Q: The target is phosphohistidine phosphatase from Devosia: MLRLYLLRHAKSSWKEDGMADFDRPLAPRGRHAAAVLARALCERGWLPRRIICSTAIRTLQTIEPVLPALAQAGSAPELVRSRRLYDLMEEDYVAFIREEGGEAASVMLVGHNSATQSSALALCGMGDPDALAAMETGYPTAALAVIDFNVPRWSDVTEGTGALMAFWTPRSEVEA

The starting minibinder is: MRKEFMKYLKELVKKKSEEYREENNLEMSEEYEDEEELLEHFGFDVDQLLEKGSRLVDKIEKYGGSKEDIKEFVENF

This is the structural model for those sequences.
């Protein structure tokens, strides 16, 4: 049993004229959502053992509050930085997770759209119909898909073999 | 080149915000801190526009290209 967490970075800023995309930081609203996410991960027991994060500034800033929260919960993850998650943002991460998932039974990818949404849609063949429909409609910033695979290794993961266990958004905390 | 993209982006965000407010009978200050939050509530992904548009500008600045490519991208988003 493997668990994949597909996290899209939180809301980014566009107020910094002349800045390259790679360097764009989170907006204040995005930093707030990242803090909400950090609390939700701990409260729901969503504790990845390994986090692979794009090297774009906004993705690193999204997990800034997550890392100490997980450590305080007794579950400090291995953090791996990957430029490839940035480079693949207009494709998907399906091959990436097969190749880079490693030995941990639970892995979080912190990436960009449309690749994050495309990957979640490609991998999930089952799950709660409402959650699947919500995810297909949109994958907002700071949204998280929790996907389980009944296979022994990440290299065995194929399209359609995942079960969507949850699709979480910052707004879902408010609307409940 | 980047300033041109930001101009088109701001114009599109403003236009879409006005359209959604009219379509939903919303006033300017109602519930939303800014136009981006409003647009995202109604399903317009401003961050994706930013990500794809900014990368297009980066490629044009590095490898060359046309200002019309930027305008077309924004107009067809």
């Amino acid at each position: 049993m493997l668990r994949l967490y597909l996290l899209r970075h939180a809301k980014s800023s566009w107020k910094e004229d002349g800045m390259a995309d790679f360097d764009r930081p989170l907006a204040p609203r995005g930093r707030h959502a990242a803090a909400v996410l950090a609390r939700a991960l701990c409260e729901r027991g969503w504790l990845p053992r390994r986090i692979i994060c794009s090297t774009a500034i906004r993705t690193l800033q999204t997990i800034e509050p997550v890392l100490p929260a997980l450590a305080q919960a007794g579950s400090a993850p291995e953090l791996v930085r990957s430029r490839r998650l940035y480079d693949l943002m207009e494709e998907d991460y399906v091959a990436f997770i097969r190749e880079e998932g490693g030995e941990a039974a639970s892995v979080m990818l912190v990436g960009h759209n449309s690749a994050t949404q495309s990957s979640a849609l490609a991998l999930c063949g089952m799950g709660d119909p409402d959650a699947l429909a919500a995810m297909e409609t949109g994958y907002p910033t700071a949204a998280l898909a929790v996907i389980d695979f009944n296979v022994p290794r990440w290299s065995d993961v194929t399209e359609g073999t995942g079960a969507l266990m949850a699709f979480w958004t910052p707004r879902s905390e408010v609307e409940a | 080149m980047r300033k041109e993209f930001m101009k088109y982006l701001k114009e599109l965000v403003k236009k879409k915000s006005e359209e959604y407010r009219e379509e939903n009978n919303l006033e300017m200050s109602e519930e939303y801190e800014d136009e981006e939050e409003l647009l995202e509530h109604f399903g317009f992904d401003v961050d994706q526009l930013l990500e794809k548009g900014s990368r297009l500008v980066d490629k044009i600045e590095k490898y060359g290209g046309s200002k019309e490519d930027i305008k077309e991208f924004v107009e067809n988003f």

A: Every structure and outcome here is a computed prediction, with no binding measurements behind it.

Q: What is the binding consequence of mutating the binder's Glu37 to Leu and Asp47 to Lys?

A: Greatly reduced predicted binding, with no reliable pose. Glu37 in helix 2 paired with target Arg171, while Asp47 in helix 3 paired with target Lys11 and hydrogen-bonded to Ser12. Removing both acids and putting a positive charge near Lys11 plausibly contributes. The starting design remains the running best.

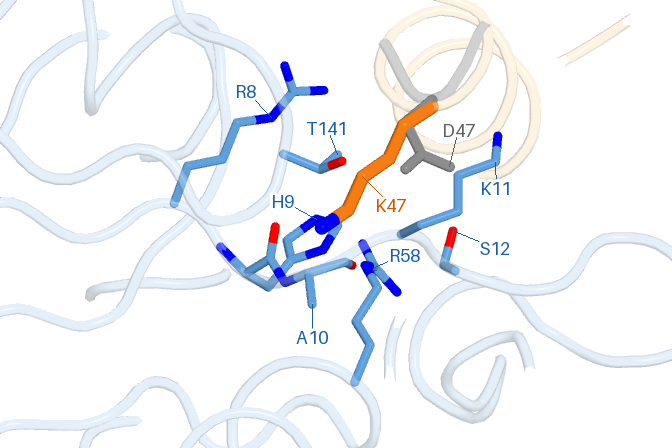
Asp47 to Lys, overlaid on the earlier pose near target Lys11 and Ser12, with the old side chain gray, the new orange and target residues blue. The close-ups each come from a single predicted structure, whose polar contacts are dashed; the text counts only contacts that most of the models share.

Q: Does Asp47 to Phe help or hurt?

A: It is predicted to help, and becomes the running best. The ring gives up aspartate's salt bridge and hydrogen bonds but lies against target Lys11, Ser12, Trp14 and Thr141. Filling this space apparently outweighs the lost charge.

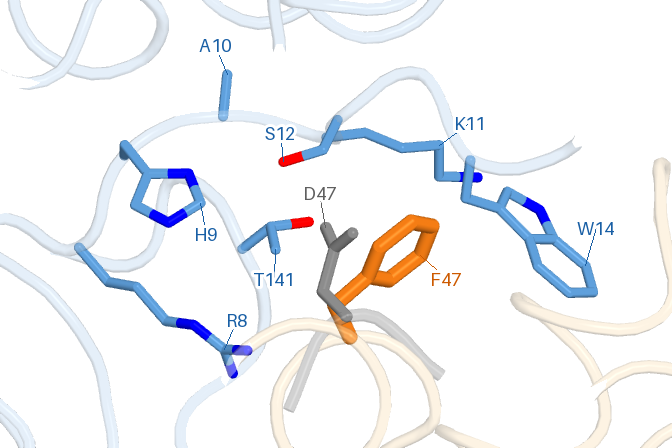
Asp47 to Phe among target Lys11, Ser12, Trp14 and Thr141.

Q: What is the verdict on His41 to Tyr?

A: Strongly unfavourable in the prediction, so it is dropped. His41 in helix 2 has no consistent target contact, and the variant has no dependable pose, so contacts leave the loss unexplained.

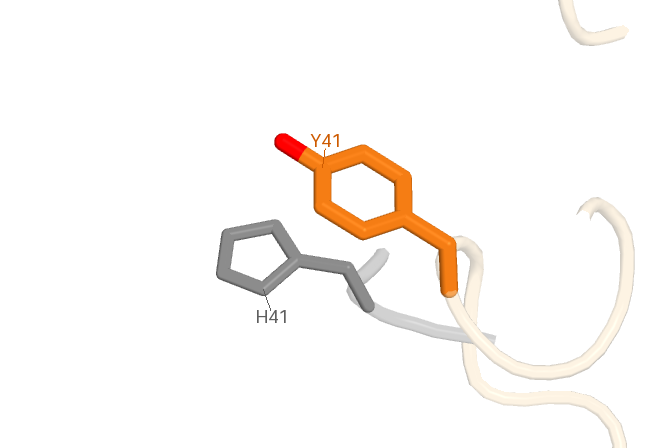
His41 to Tyr, overlaid on the earlier pose, with no target residue close enough to draw.

Q: What happens to binding with His41 to Tyr plus Phe47 to Glu?

A: Predicted binding is reduced, and the Phe47 design stays. The ring's packing against target Lys11 and Trp14 is removed, and the pose is too uncertain to show what replaces it.

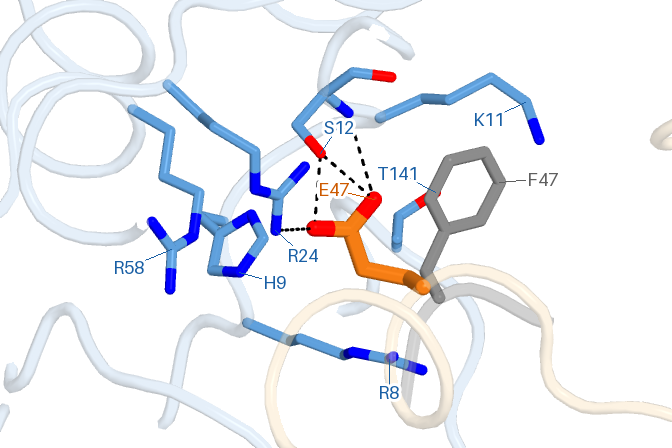
Phe47 to Glu near target His9, Lys11 and Ser12.

Q: Do Leu9 to Pro, Lys10 to Phe, Asp34 to Glu and Glu51 to Asp help or hurt?

A: They are predicted to hurt badly and are discarded. Leu9 and Lys10 in helix 1 rested on target Trp14, loop residue Asp34 paired with target Lys11 and Arg29, and Glu51 in helix 3 reached target His9 and Arg58. No clear pose remains. Proline may disrupt the helix and the shorter Asp51 may fall short, but neither is tested alone.

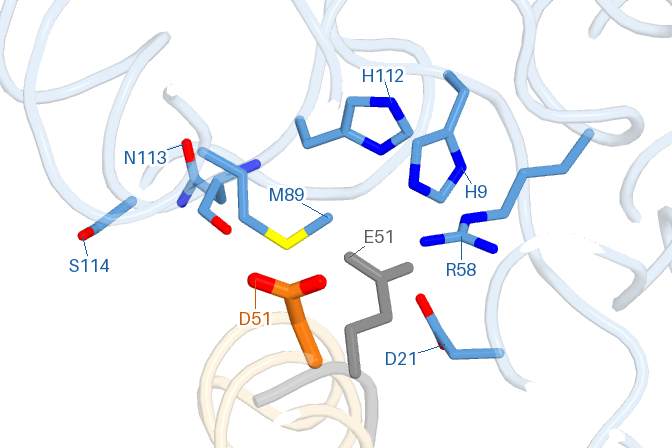
Glu51 to Asp, overlaid on the earlier pose near target His9 and Arg58.

Q: How would you judge Lys3 to Arg with Arg55 to Asn?

A: Very unfavourable; predicted binding drops and the pose is uncertain. Lys3 in helix 1 only grazed target Asp17, whereas Arg55 in helix 3 lay against target Asp21, Tyr86 and Met89. Shortening it is the likelier cause, and neither mutation is kept.

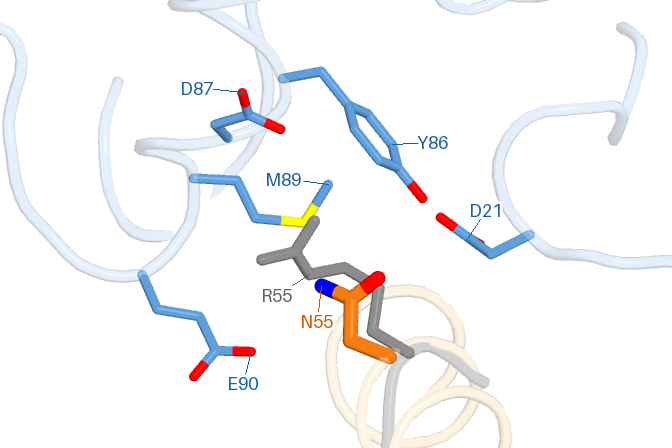
Arg55 to Asn, overlaid on the earlier pose near target Asp21, Tyr86 and Met89.

Q: What does Arg55 to Leu do to binding?

A: It sharply reduces predicted binding, leaving no trustworthy pose, and is rejected. Hydrophobic bulk seems insufficient beside target Tyr86 and Met89, perhaps because the acidic Asp21 and Glu90 nearby suit a long, positive side chain.

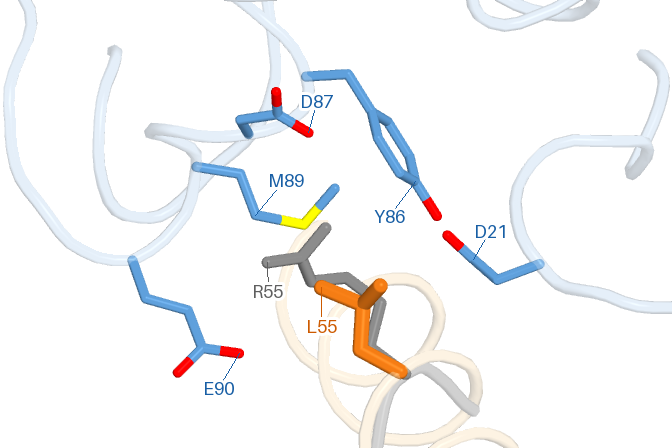
Arg55 to Leu, overlaid on the earlier pose near target Tyr86, Met89 and Glu90.

Q: Does Arg55 to Lys help or hurt?

A: It hurts in the prediction, so Arg55 stays. Lysine still touches target Tyr86 and Met89 and hydrogen-bonds to the Tyr86 backbone, but loses Asp21. Arginine's longer reach and broad tip may matter beyond its charge.

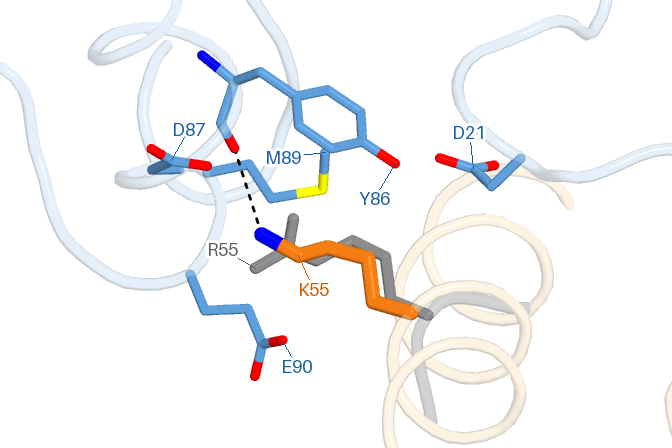
Arg55 to Lys beside target Asp21, Tyr86 and Met89.

Q: What is the verdict on Ser17 to Val, His41 to Tyr, Phe42 to Lys and Phe47 to Glu?

A: Highly favourable; predicted binding rises greatly, and all four enter the running best. Tyr41 now lies against target Pro140, Thr169 and Arg171, hydrogen-bonding to the last two. Glu47 keeps contact with target Trp14 and Thr141 while adding a salt bridge to Lys11 and hydrogen bonds to Ser12 and Trp14.

Those two mutations fared worse without the others, so Val17, Lys42 or both appear to enable them. Contacts do not show how: Val17 in helix 1 stays clear of the target, and Lys42 in helix 2 only brushes target Thr137.

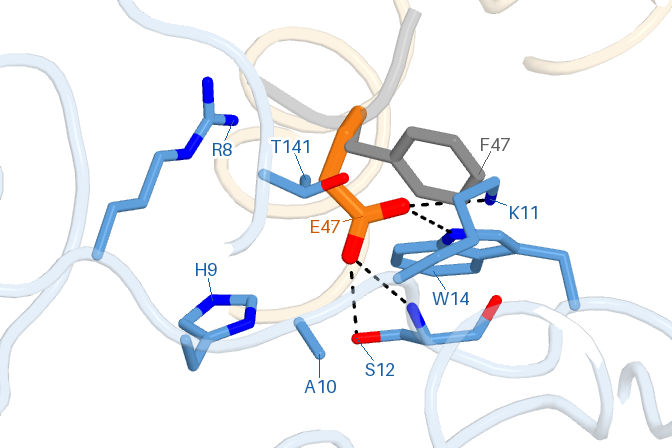
Phe47 to Glu among target Lys11, Ser12, Trp14 and Thr141.

Q: What is the effect of Gln48 to Asp with Lys59 to Arg, both in helix 3?

A: Much weaker predicted binding, so both are dropped. Gln48 rested on target Asn113, which the shorter Asp48 scarcely reaches. Arg59 gains a salt bridge to target Glu90 where lysine had no lasting contact, but binder Glu31 loses target Arg171. A new salt bridge does not guarantee a net gain.

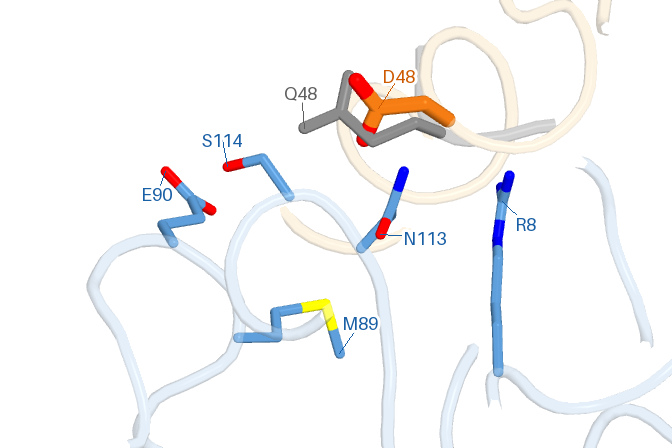
Gln48 to Asp near target Arg8, Asn113 and Ser114.

Q: Do Asp34 to Phe, Glu36 to Asp, Asp45 to Glu and Ser54 to Arg help or hurt?

A: They are expected to hurt severely and are not kept. Asp34 skimmed target Arg29, Glu36 paired with target Lys11, and Asp45 engaged target Arg8 and Asn113. Little Ser54 sat against target Trp14, hydrogen-bonding to Asp21 and Arg24. Arginine might crowd that spot, and the resized acids might miss their partners, but no reliable pose separates these possibilities.

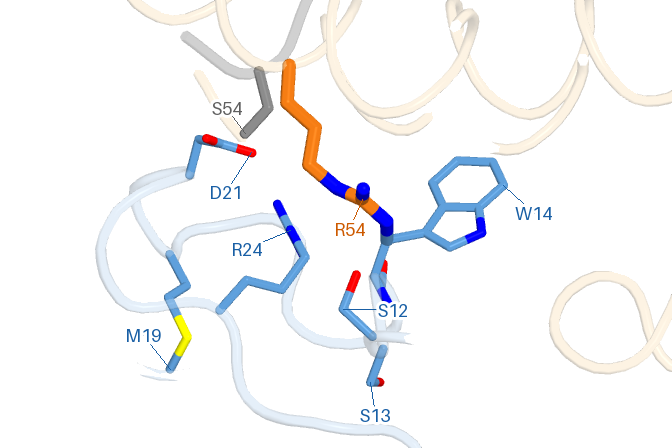
Ser54 to Arg near target Trp14, Asp21 and Arg24.

Q: How would you judge Met1 to Ser with Glu33 to Lys?

A: Favourable; predicted binding goes up, making this the running best. Both lie in loops and previously had no stable target contact. Ser1 still has none and Lys33 just grazes target His32, so contacts explain little of the gain.

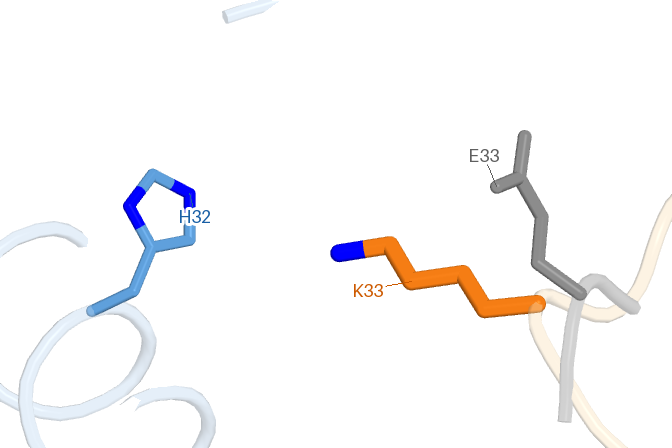
Glu33 to Lys near target His32.

Q: What is the binding consequence of Lys52 to Arg?

A: Essentially unaltered predicted binding, so Lys52 stays. Both side chains lie against target Glu90 from helix 3. Arginine adds a salt bridge, but either long, basic residue seems adequate.

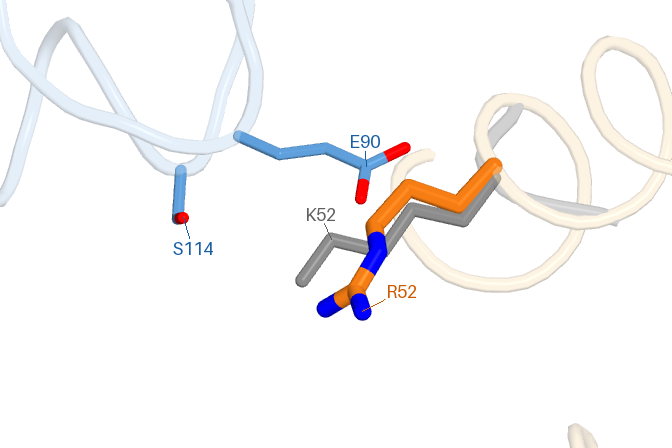
Lys52 to Arg near target Glu90 and Ser114.

Q: Do Lys3 to Leu and Gln48 to Asn help or hurt?

A: Neither, in the prediction, and the running best stands. Leu3 keeps target Asp17 but loses Gly18. Asn48 trades packing on target Asn113 and Ser114 for a hydrogen bond to the Asn113 backbone, which may compensate for its shorter reach.

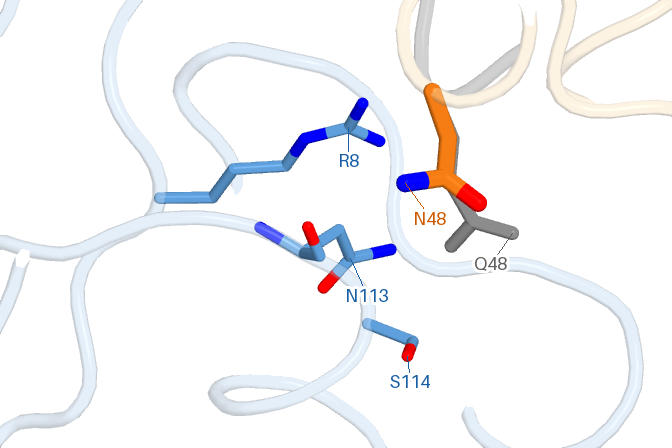
Gln48 to Asn beside target Asn113 and Ser114.

Q: What is the verdict on Lys10 to Pro, Glu47 to Thr, Glu51 to Leu and Arg55 to Asp?

A: Strongly unfavourable; predicted binding falls, no clear pose survives, and all are rejected. These positions formed salt bridges with target Asp17, Lys11, Arg58 and Glu90, respectively. The variant removes all four pairings, puts proline in a helix and places an acid near target acids. Any of these could contribute.

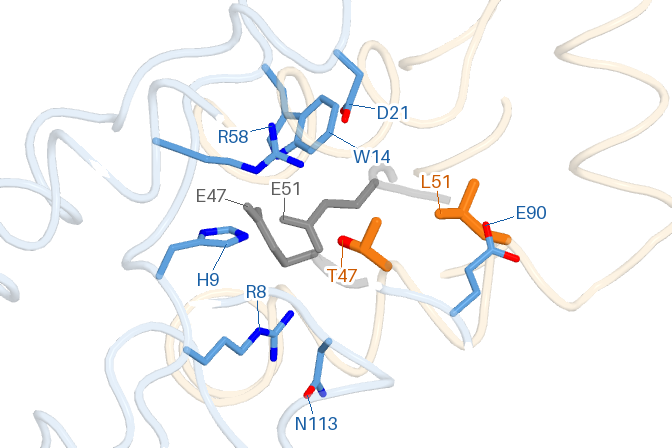
Glu47 to Thr and Glu51 to Leu, overlaid on the earlier pose near target His9, Trp14 and Arg58.

Q: What do Glu19 to Lys and Ser29 to Asp do to binding?

A: Predicted binding is about the same, and neither is kept. Position 19 in helix 1 and position 29 in a loop make no regular target contact before or after, which may explain the tolerance.

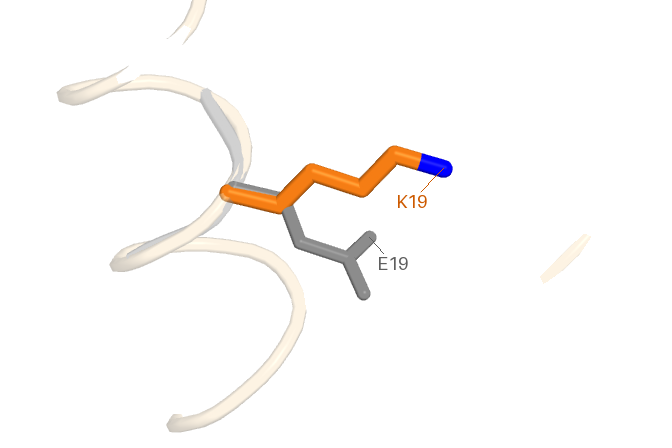
Glu19 to Lys, with no target residue close enough to draw.

Q: Which design is best overall?

A: The one carrying Met1 to Ser, Ser17 to Val, Glu33 to Lys, His41 to Tyr, Phe42 to Lys and Asp47 to Glu. It is predicted to bind far better than the start, with a confidently modelled interface.

Its sequence is: SRKEFMKYLKELVKKKVEEYREENNLEMSEEYKDEEELLEYKGFDVEQLLEKGSRLVDKIEKYGGSKEDIKEFVENF

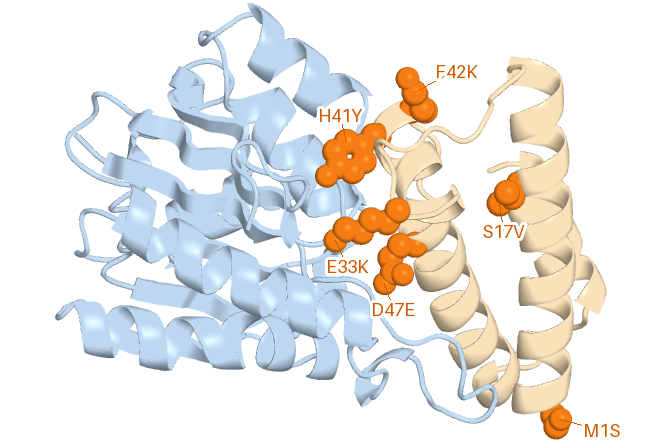
The final complex, with the target pale blue, the binder pale orange and side chains that differ from the start as orange spheres.

Q: What does this target want from a binder?

A: The predictions favor acids facing its basic residues: binder Glu36 and Glu47 at target Lys11, Asp45 at Arg8, and Glu51 at Arg58. Binder Met6, Lys10, Leu50 and the small Ser54 surround target Trp14. Position 55 does best with arginine, position 52 accepts lysine or arginine, and position 48 appears to suit a neutral amide.

Context matters too. Phenylalanine improves on aspartate at 47, while Glu47 and Tyr41 pay off only in the variant that also brings Val17 and Lys42. The predictions argue against replacing Arg55 and, less certainly because these mutations come in groups, against prolines in helix 1, bulk at 54, aspartate at 48 and stripping away the interface acids.